Side-chain swaps in a minibinder against a DUF5667 domain-containing protein

The target was a DUF5667 domain-containing protein from the Microgenomates group, and the sequence used may be just one domain of it.

Target sequence: MLRRMIILLLFTLLLSYSPINAQEISDSPGAPDETTISDEIEYQLAYPGILPGHPLYKLKVLRDKIQIFLISTPGNKINCYLKQADKGIFATLLLAENGNDDLAAQTALKAEHNVTLINSQINGMSEKPDLELFDKLKTASLKHQETLASTKTHLDEEHQKTIDTVIEFSQRNLNEINRYESITPDRWSTDK

The binder was a 64-residue miniprotein with three helices.

Starting sequence: QRRSEQLYNFVVPAFSEIISKQKNGEPLDEDKFDEAYAKLNELMATAESKSIIDRALKHFEPLG

Predicted structure:
């Protein structure tokens, strides 16, 4: 119990040291206890079901591929890709916790590719998506990055570097989501 | 019609049995799995009614 609190505190301090970030420095003037440090993103990742390495995993992948192919509505496709990204990020954590570092890293890369495909879908839409969709995509992306950062504590150094690369890809995808959101509906076809 | 019959009379029952046996801890019959998997891929490549395929895929929901 005490070691867990110390580890969390050290993690927060290390983040403040590595990047010279005045915002994080200004956030710790009060009492340094666990009751004031609740930064968890409120978003529930869908549980993945069977994981990579399961004998039936390729059937799950084929089912998911067929489901997305059958969807004609871009919004429904985006929600399906998002569900696959959420499941893939959660699967990454579970694989890392079980000592399957190589599968975890591979799964993280594949999971983030779904968000790249979401941005491709948005780019192909004739009308700007609803603001509720953008809010969900941004919240989910932040949850993915939070979960990937937590996942690193279970991985060796080689696979931590791969997770860092996935986090970088996630940030690039999130930047694109923010760019699409910033385009006014009247300018959508011109500026996207 | 004939593709719908193959989907519901062979592919869906084969995978339903495989999923059930896997839940019970029984070993995977790899030959039966590969045969059903190849047939499902073939049926998807040959244009089938979306509603028929969507309904069939609900049998795979337990995979998560």
């Amino acid at each position: 119990m005490l070691r867990r609190m110390i580890i969390l505190l050290l993690f927060t301090l290390l983040l403040s040291y590595s990047p010279i970030n005045a915002q994080e420095i200004s956030d710790s003037p009060g009492a340094p206890d666990e009751t004031t440090i609740s930064d968890e993103i409120e978003y529930q990742l869908a549980y993945p079901g069977i994981l990579p390495g399961h004998p039936l995993y390729k059937l799950k992948v084929l089912r998911d591929k067929i489901q997305i192919f059958l969807i004609s509505t871009p919004g429904n496709k985006i929600n399906c890709y998002l569900k696959q990204a959420d499941k893939g990020i959660f699967a990454t954590l579970l694989l890392a916790e079980n000592g399957n570092d190589d599968l975890a890293a591979q799964t993280a890369l594949k999971a983030e590719h779904n968000v790249t495909l979401i941005n491709s879908q948005i780019n192909g839409m004739s009308e700007k998506p609803d603001l509720e969709l953008f809010d969900k995509l941004k919240t989910a992306s932040l949850k993915h990055q939070e979960t990937l950062a937590s996942t690193k504590t279970h991985l060796d150094e080689e696979h931590q570097k791969t997770i860092d690369t996935v986090i970088e890809f996630s940030q690039r995808n999130l930047n694109e989501i923010n760019r699409y959101e910033s385009i006014t509906p009247d300018r959508w076809s011109t500026d996207k | 019609q004939r593709r719908s019959e193959q989907l519901y009379n062979f592919v869906v029952p084969a995978f339903s049995e495989i999923i059930s046996k896997q839940k019970n801890g029984e070993p995977l019959d790899e030959d039966k799995f590969d045969e059903a998997y190849a047939k499902l891929n073939e049926l998807m490549a040959t244009a089938e009614s979306k509603s028929i395929i969507d309904r069939a895929l609900k049998h795979f929901e337990p995979l998560g």

The site lay along a helical stretch of the target from Leu56 to Leu70, where hydrophobic and basic side chains are interspersed, and took in nearby loop residues such as Ile50, His54 and Pro55. All structures and outcomes here were computed rather than measured, so read every effect on binding as a prediction. Each design was made from, and compared with, the best one so far, called the parent sequence.

1. F33V, K50D and L57V together gave a predicted loss. The swaps shrank hydrophobic side chains on binder helices 2 and 3 and reversed a charge on helix 3. Neither the starting binder nor this variant could be placed reliably on the target, so there were no contacts to explain the difference.

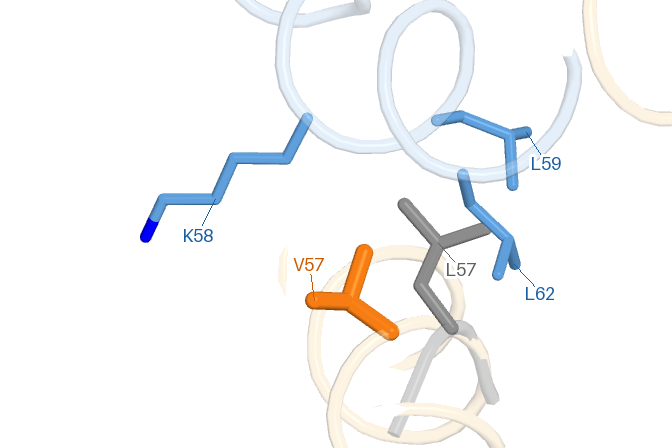
L57V near target Lys58, Leu59 and Leu62, with the old binder laid onto the new pose, the old side chain gray, the new one orange and target residues blue. Throughout, dashed lines are the polar contacts of just the one model drawn; the description keeps to bonds found in a majority of the models.

2. F33I alone gave a large predicted gain and was carried forward. The binder now had a well-defined position, with Ile33 on helix 2 resting against target Leu56 and Leu59. A branched aliphatic side chain probably fitted beside these leucines more easily than a bulky ring. Valine had not helped in design 1, but two other swaps had accompanied it.

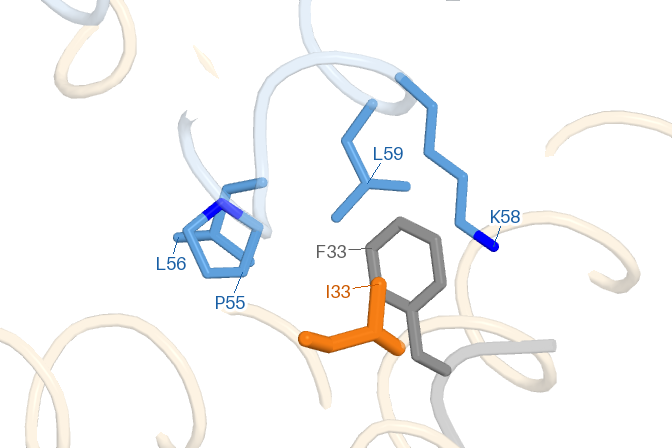
F33I beside target Pro55, Leu56, Lys58 and Leu59.

3. With K23N, A36G and F60Y, the modelled interface deteriorated sharply. In the parent sequence, Lys23 had no lasting contact, Ala36 grazed target Leu59, and Phe60 lay against target Leu59 and Arg63, its backbone hydrogen-bonded to the arginine. The variant had no reliable placement. Glycine may have loosened helix 2, or the tyrosine hydroxyl may have been hard to accommodate.

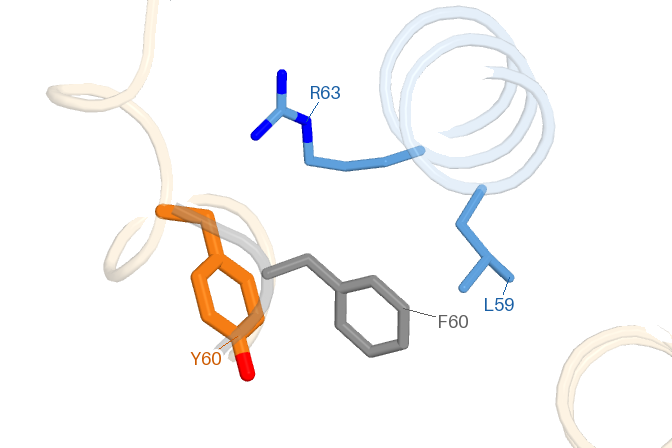
F60Y overlaid on the earlier pose, with target Leu59 and Arg63.

4. Y37F with G64I was predicted to bind far worse. Binder Tyr37 had covered target Lys58, Leu59 and Leu62 from helix 2, while the terminal Gly64 had made a backbone hydrogen bond to target Arg63. No convincing binding mode remained. Either the missing hydroxyl or the added bulk at the chain end could have been responsible.

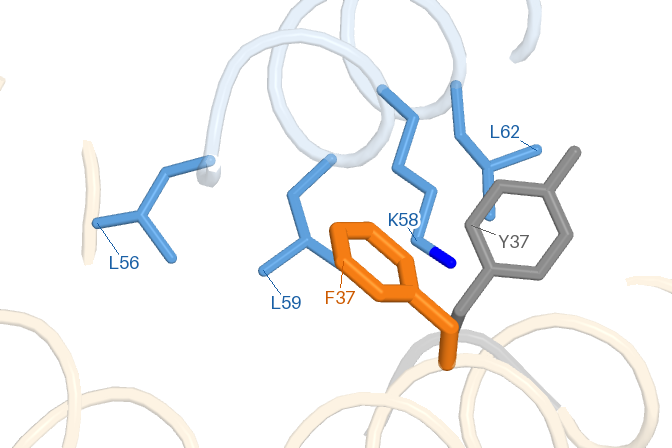
Y37F overlaid on the earlier pose, with target Leu56, Lys58, Leu59 and Leu62.

5. Combining K50D, L63K and G64M brought a large predicted loss. Binder Lys50 had leaned on target Leu70 and hydrogen-bonded to its backbone. Binder Leu63 had nestled among target Ile50, Leu56, Leu59 and Lys60, with a main-chain hydrogen bond to Ile50. Aspartate cannot normally donate a side-chain hydrogen bond, and lysine brings charge into a largely greasy pocket, so either might explain why the variant found no settled position, as might the loss of Gly64.

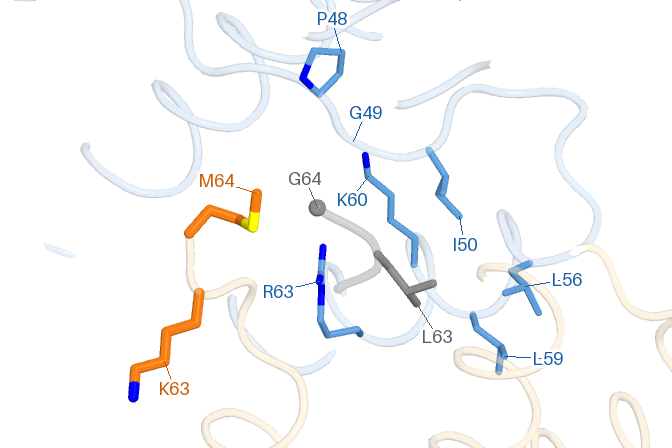
L63K and G64M overlaid on the earlier pose, near target Ile50, Leu56, Leu59, Lys60 and Arg63.

6. G64P by itself was predicted to be highly damaging. Binder Pro64 touched target Ile50, and its backbone bonded to target Lys60 in place of Arg63, which bonded to binder Leu63 instead. Binder Gln22 and Ile33 gained packing on target Leu56 and Pro55, but Gln22 lost its hydrogen bond to target His54, Met44 left target Leu70, and Phe60 left target Leu59. A rigid terminal residue apparently disturbed the fit across the site.

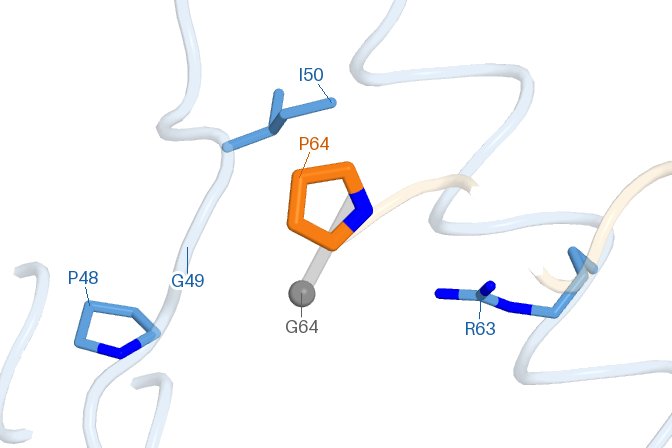
G64P beside target Pro48, Gly49, Ile50 and Arg63.

7. K50L plus L63F was predicted to bind much worse, and the binder's position became uncertain. Leucine could not reproduce the hydrogen bond from binder Lys50 to the backbone of target Leu70. At the other end of helix 3, phenylalanine may have been too large for the space among target Ile50, Leu56, Leu59 and Lys60.

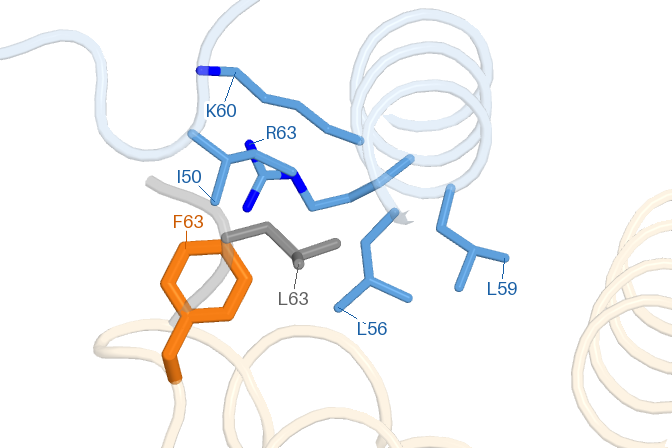
L63F overlaid on the earlier pose, among target Ile50, Leu56, Leu59 and Lys60.

8. With I33V and F60L, the modelled interface improved, and both swaps entered the parent sequence. Binder Val33 kept target Leu56 but no longer reached Leu59, while Leu60 preserved the phenylalanine's contacts with target Leu59 and Arg63. Elsewhere, binder Gln22 gained packing on target Leu56 and binder Leu57 lost target Gln67. Smaller side chains may have let the helices seat more comfortably, though neither swap could be credited separately.

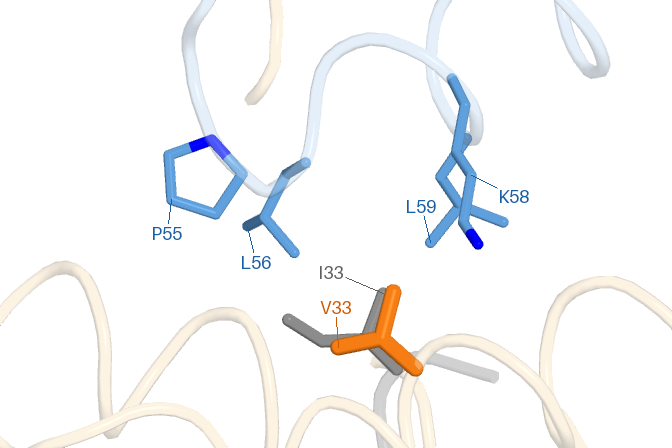
I33V beside target Pro55, Leu56, Lys58 and Leu59.

9. I18L and D34Q produced a large predicted loss. On binder helix 1, Leu18 met target Leu56 just as isoleucine had. On helix 2, Asp34 had formed a salt bridge with target Lys58, whereas Gln34 only brushed that lysine. Losing the charge pair with nothing in its place was a plausible cause.

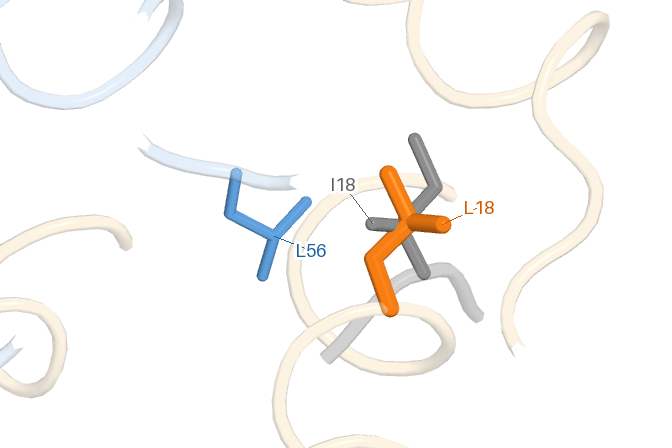
I18L beside target Leu56.

10. I18L and D34Q, this time joined by I53T, were predicted to be advantageous, and all three were kept. Binder Leu18 still met target Leu56, and Thr53 on helix 3 lay against target Leu70 as isoleucine had. Binder Gln34 now replaced the salt bridge with a hydrogen bond to target Lys58, and Leu57 regained target Gln67. Only I53T separated this design from design 9, so it made the difference in this background. Its own contact did not explain why, although a smaller residue might have allowed a subtle repositioning.

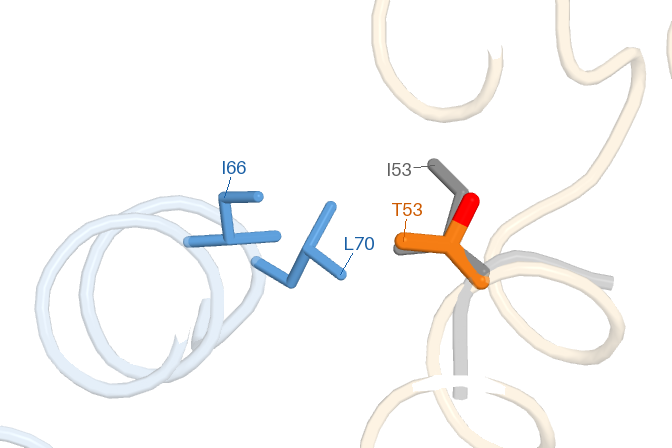
I53T beside target Ile66 and Leu70.

11. V33R, N41K and L63V were predicted to be severely damaging, leaving no dependable model of the complex. Binder Val33 and Asn41 had touched target Leu56 and Leu62, respectively. Long, positively charged replacements probably suited neither these leucines nor the basic residues around them. Valine at binder position 63 may also have been too short for the pocket by target Ile50.

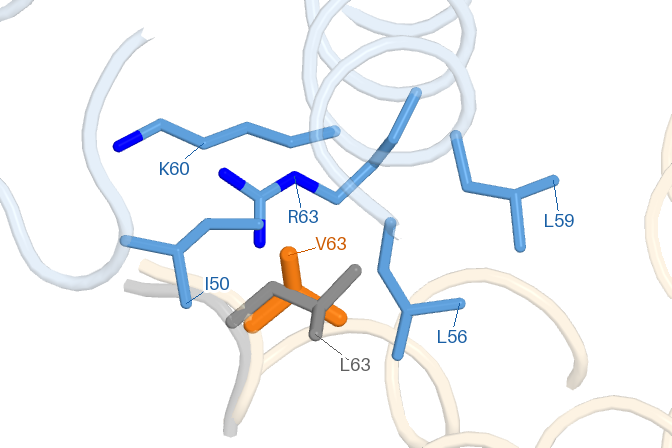
L63V overlaid on the earlier pose, among target Ile50, Leu56, Leu59 and Lys60.

12. The design carrying Y37A, T53I and L57V was predicted to bind worse. Binder Ala37 only skimmed target Leu59 and Leu62, where tyrosine had packed against both of them and Lys58. Binder Val57 retained target Arg63 and Ile66 but fell short of Gln67. Binder Ile53 still touched target Leu70, though Lys50 lost its hydrogen bond there. Thinner packing likely contributed, and undoing I53T may have too.

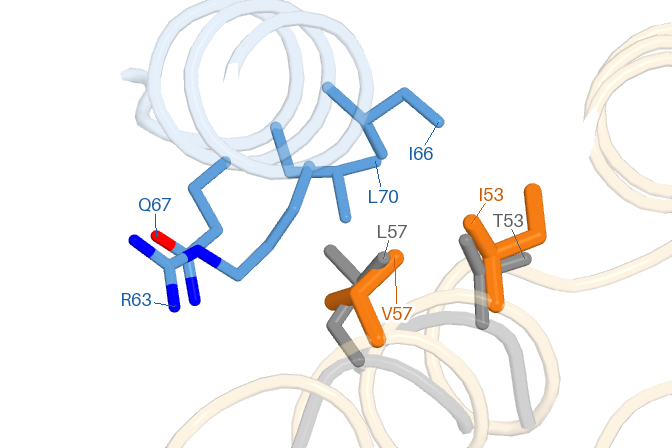
L57V and T53I beside target Arg63, Ile66, Gln67 and Leu70.

13. After L57I and G64L, the modelled interface deteriorated greatly. The binder adopted another pose, with position 57 moving from target Arg63, Ile66 and Gln67 to Lys58. Binder Leu64 lay against target Lys65, Ile66 and Phe69, without the glycine's bond to Arg63. A greasy terminus may have favored a competing arrangement, or branching near the backbone at position 57 may have spoiled the original one.

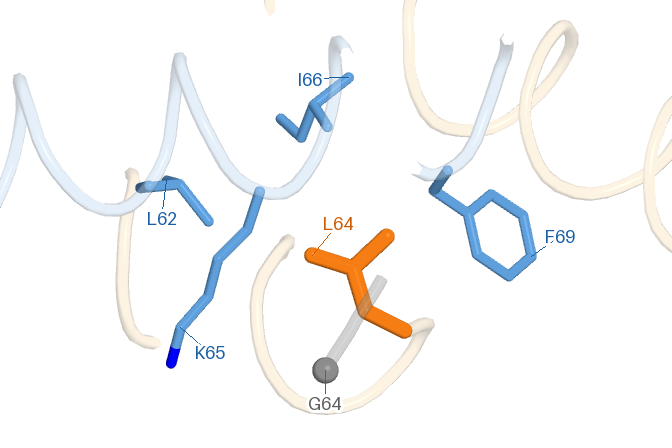
G64L near target Leu62, Lys65, Ile66 and Phe69, with the old binder laid onto the new pose.

14. D54E was predicted to be tolerated, with essentially no change, and the parent sequence kept Asp54. Both acids made only glancing contact with target Leu70 from binder helix 3. Lengthening a peripheral side chain while preserving its charge presumably altered little.

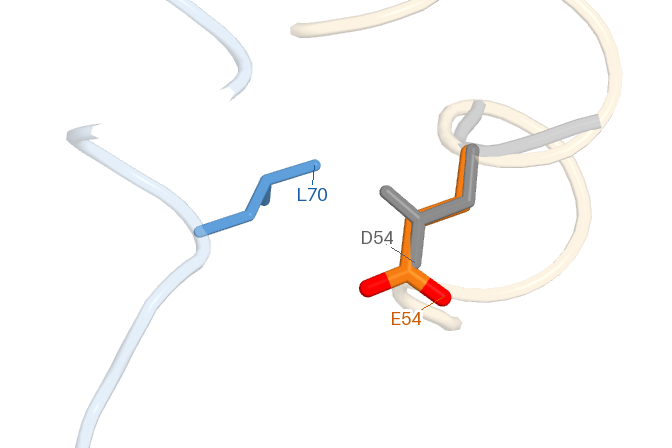
D54E beside target Leu70.

15. V33I left predicted binding about the same, so Val33 stayed. Binder Ile33 touched target Pro55 as well as Leu56, but the added contact brought no clear benefit. The two aliphatic residues seemed interchangeable here, which hinted that F60L had mattered more in design 8, although the background had since changed.

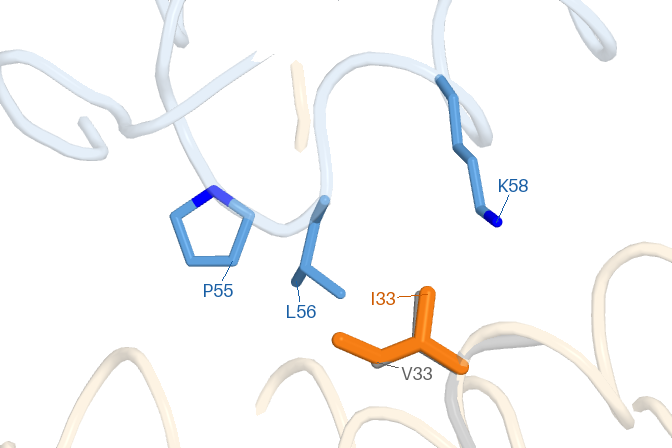
V33I near target Pro55, Leu56 and Lys58, with the old binder laid onto the new pose.

16. E30Q, Y37F and D54E led to a large predicted loss. Binder Glu30 on helix 2 had formed a salt bridge with target Lys58, but Gln30 had no stable partner. The binder sat differently, with Phe37 against target Arg63, Ile66, Gln67 and Leu70, and Glu54 against target Leu59. Since D54E alone had been neutral, the lost charge or the lost hydroxyl was the likelier cause.

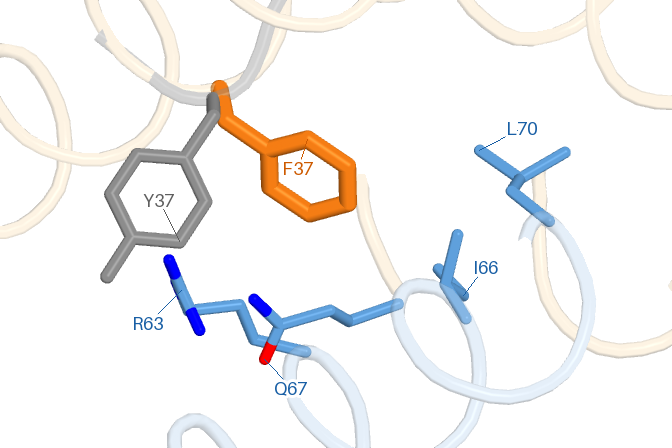
Y37F near target Arg63, Ile66, Gln67 and Leu70, with the old binder laid onto the new pose.

17. Q22K with V33I was predicted to bind far worse. Binder Gln22 on helix 1 had hydrogen-bonded to target His54 and rested against it and Leu56. In the rearranged complex, Lys22 lay on target Phe69 and Leu70 and bonded to Ser72, while Ile33 had left target Leu56 and scarcely reached Leu70. V33I alone had been tolerated, which pointed to Q22K. Lysine probably could not replace the amide's pairing with the histidine.

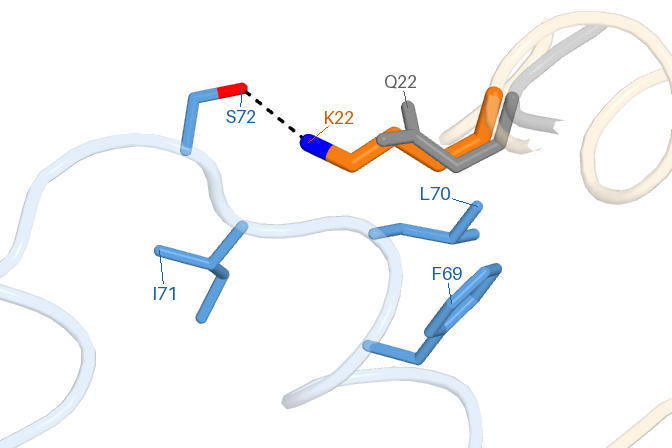
Q22K near target Phe69, Leu70, Ile71 and Ser72, with the old binder laid onto the new pose.

18. L40Y, L57N and L60D made the modelled interface deteriorate steeply. Binder Leu40 on helix 2 had packed against target Leu62 and Ile66, whereas Tyr40 met target Leu59, Lys60 and Arg63 in a changed pose. Binder Leu57 and Leu60 had both lain against target Arg63, but their polar replacements held no persistent contact. Even aspartate found no pairing with that arginine, suggesting that nonpolar packing suited this patch better, though the larger Tyr40 could also have displaced the binder.

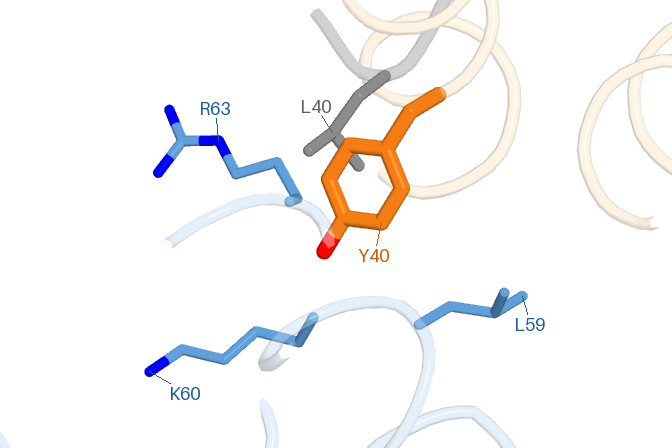
L40Y near target Leu59, Lys60 and Arg63, with the old binder laid onto the new pose.

The best of the series was design 10, which differed from the start by I18L, F33V, D34Q, I53T and F60L. It was predicted to bind far better than the starting sequence, and its interface was modelled with confidence.

Final sequence: QRRSEQLYNFVVPAFSELISKQKNGEPLDEDKVQEAYAKLNELMATAESKSITDRALKHLEPLG

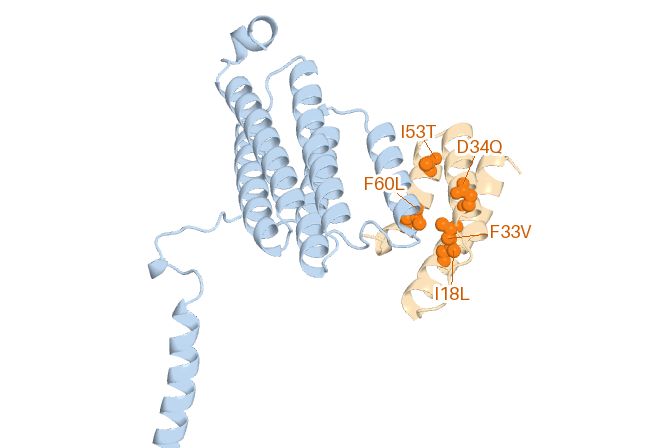
The whole final complex, with the target pale blue, the binder pale orange and the side chains that differ from the start as orange spheres.

The predictions favored a mostly aliphatic binder face along the target's helical stretch. Binder Leu18, Leu28 and Val33 gathered around target Leu56, and position 33 accepted valine or isoleucine, the latter faring far better than phenylalanine. Further along, binder Tyr37, Leu40, Asn41 and Met44 covered the strip formed by target Leu59, Leu62, Ile66 and Phe69. On binder helix 3, the favored set was threonine at 53 against target Leu70, leucines at 57 and 60 against target Arg63, and leucine at 63 in the pocket by target Ile50.

Around that core, the best model had specific polar partners: binder Gln22 for target His54, Glu30 and a hydrogen-bonding Gln34 for target Lys58, Lys50 for the backbone of target Leu70, and the backbone of Gly64 for target Arg63. Binder position 54 tolerated either acid.

The clearest things to avoid, according to the predictions, were proline at binder position 64 and lysine at 22. Every design that replaced Tyr37, Lys50, Leu57, Leu63 or Gly64 also fared worse, as did those that put charge on the hydrophobic face or neutralized Glu30. Most of those swaps came in groups, so they argue for caution at these positions without showing what each one cost.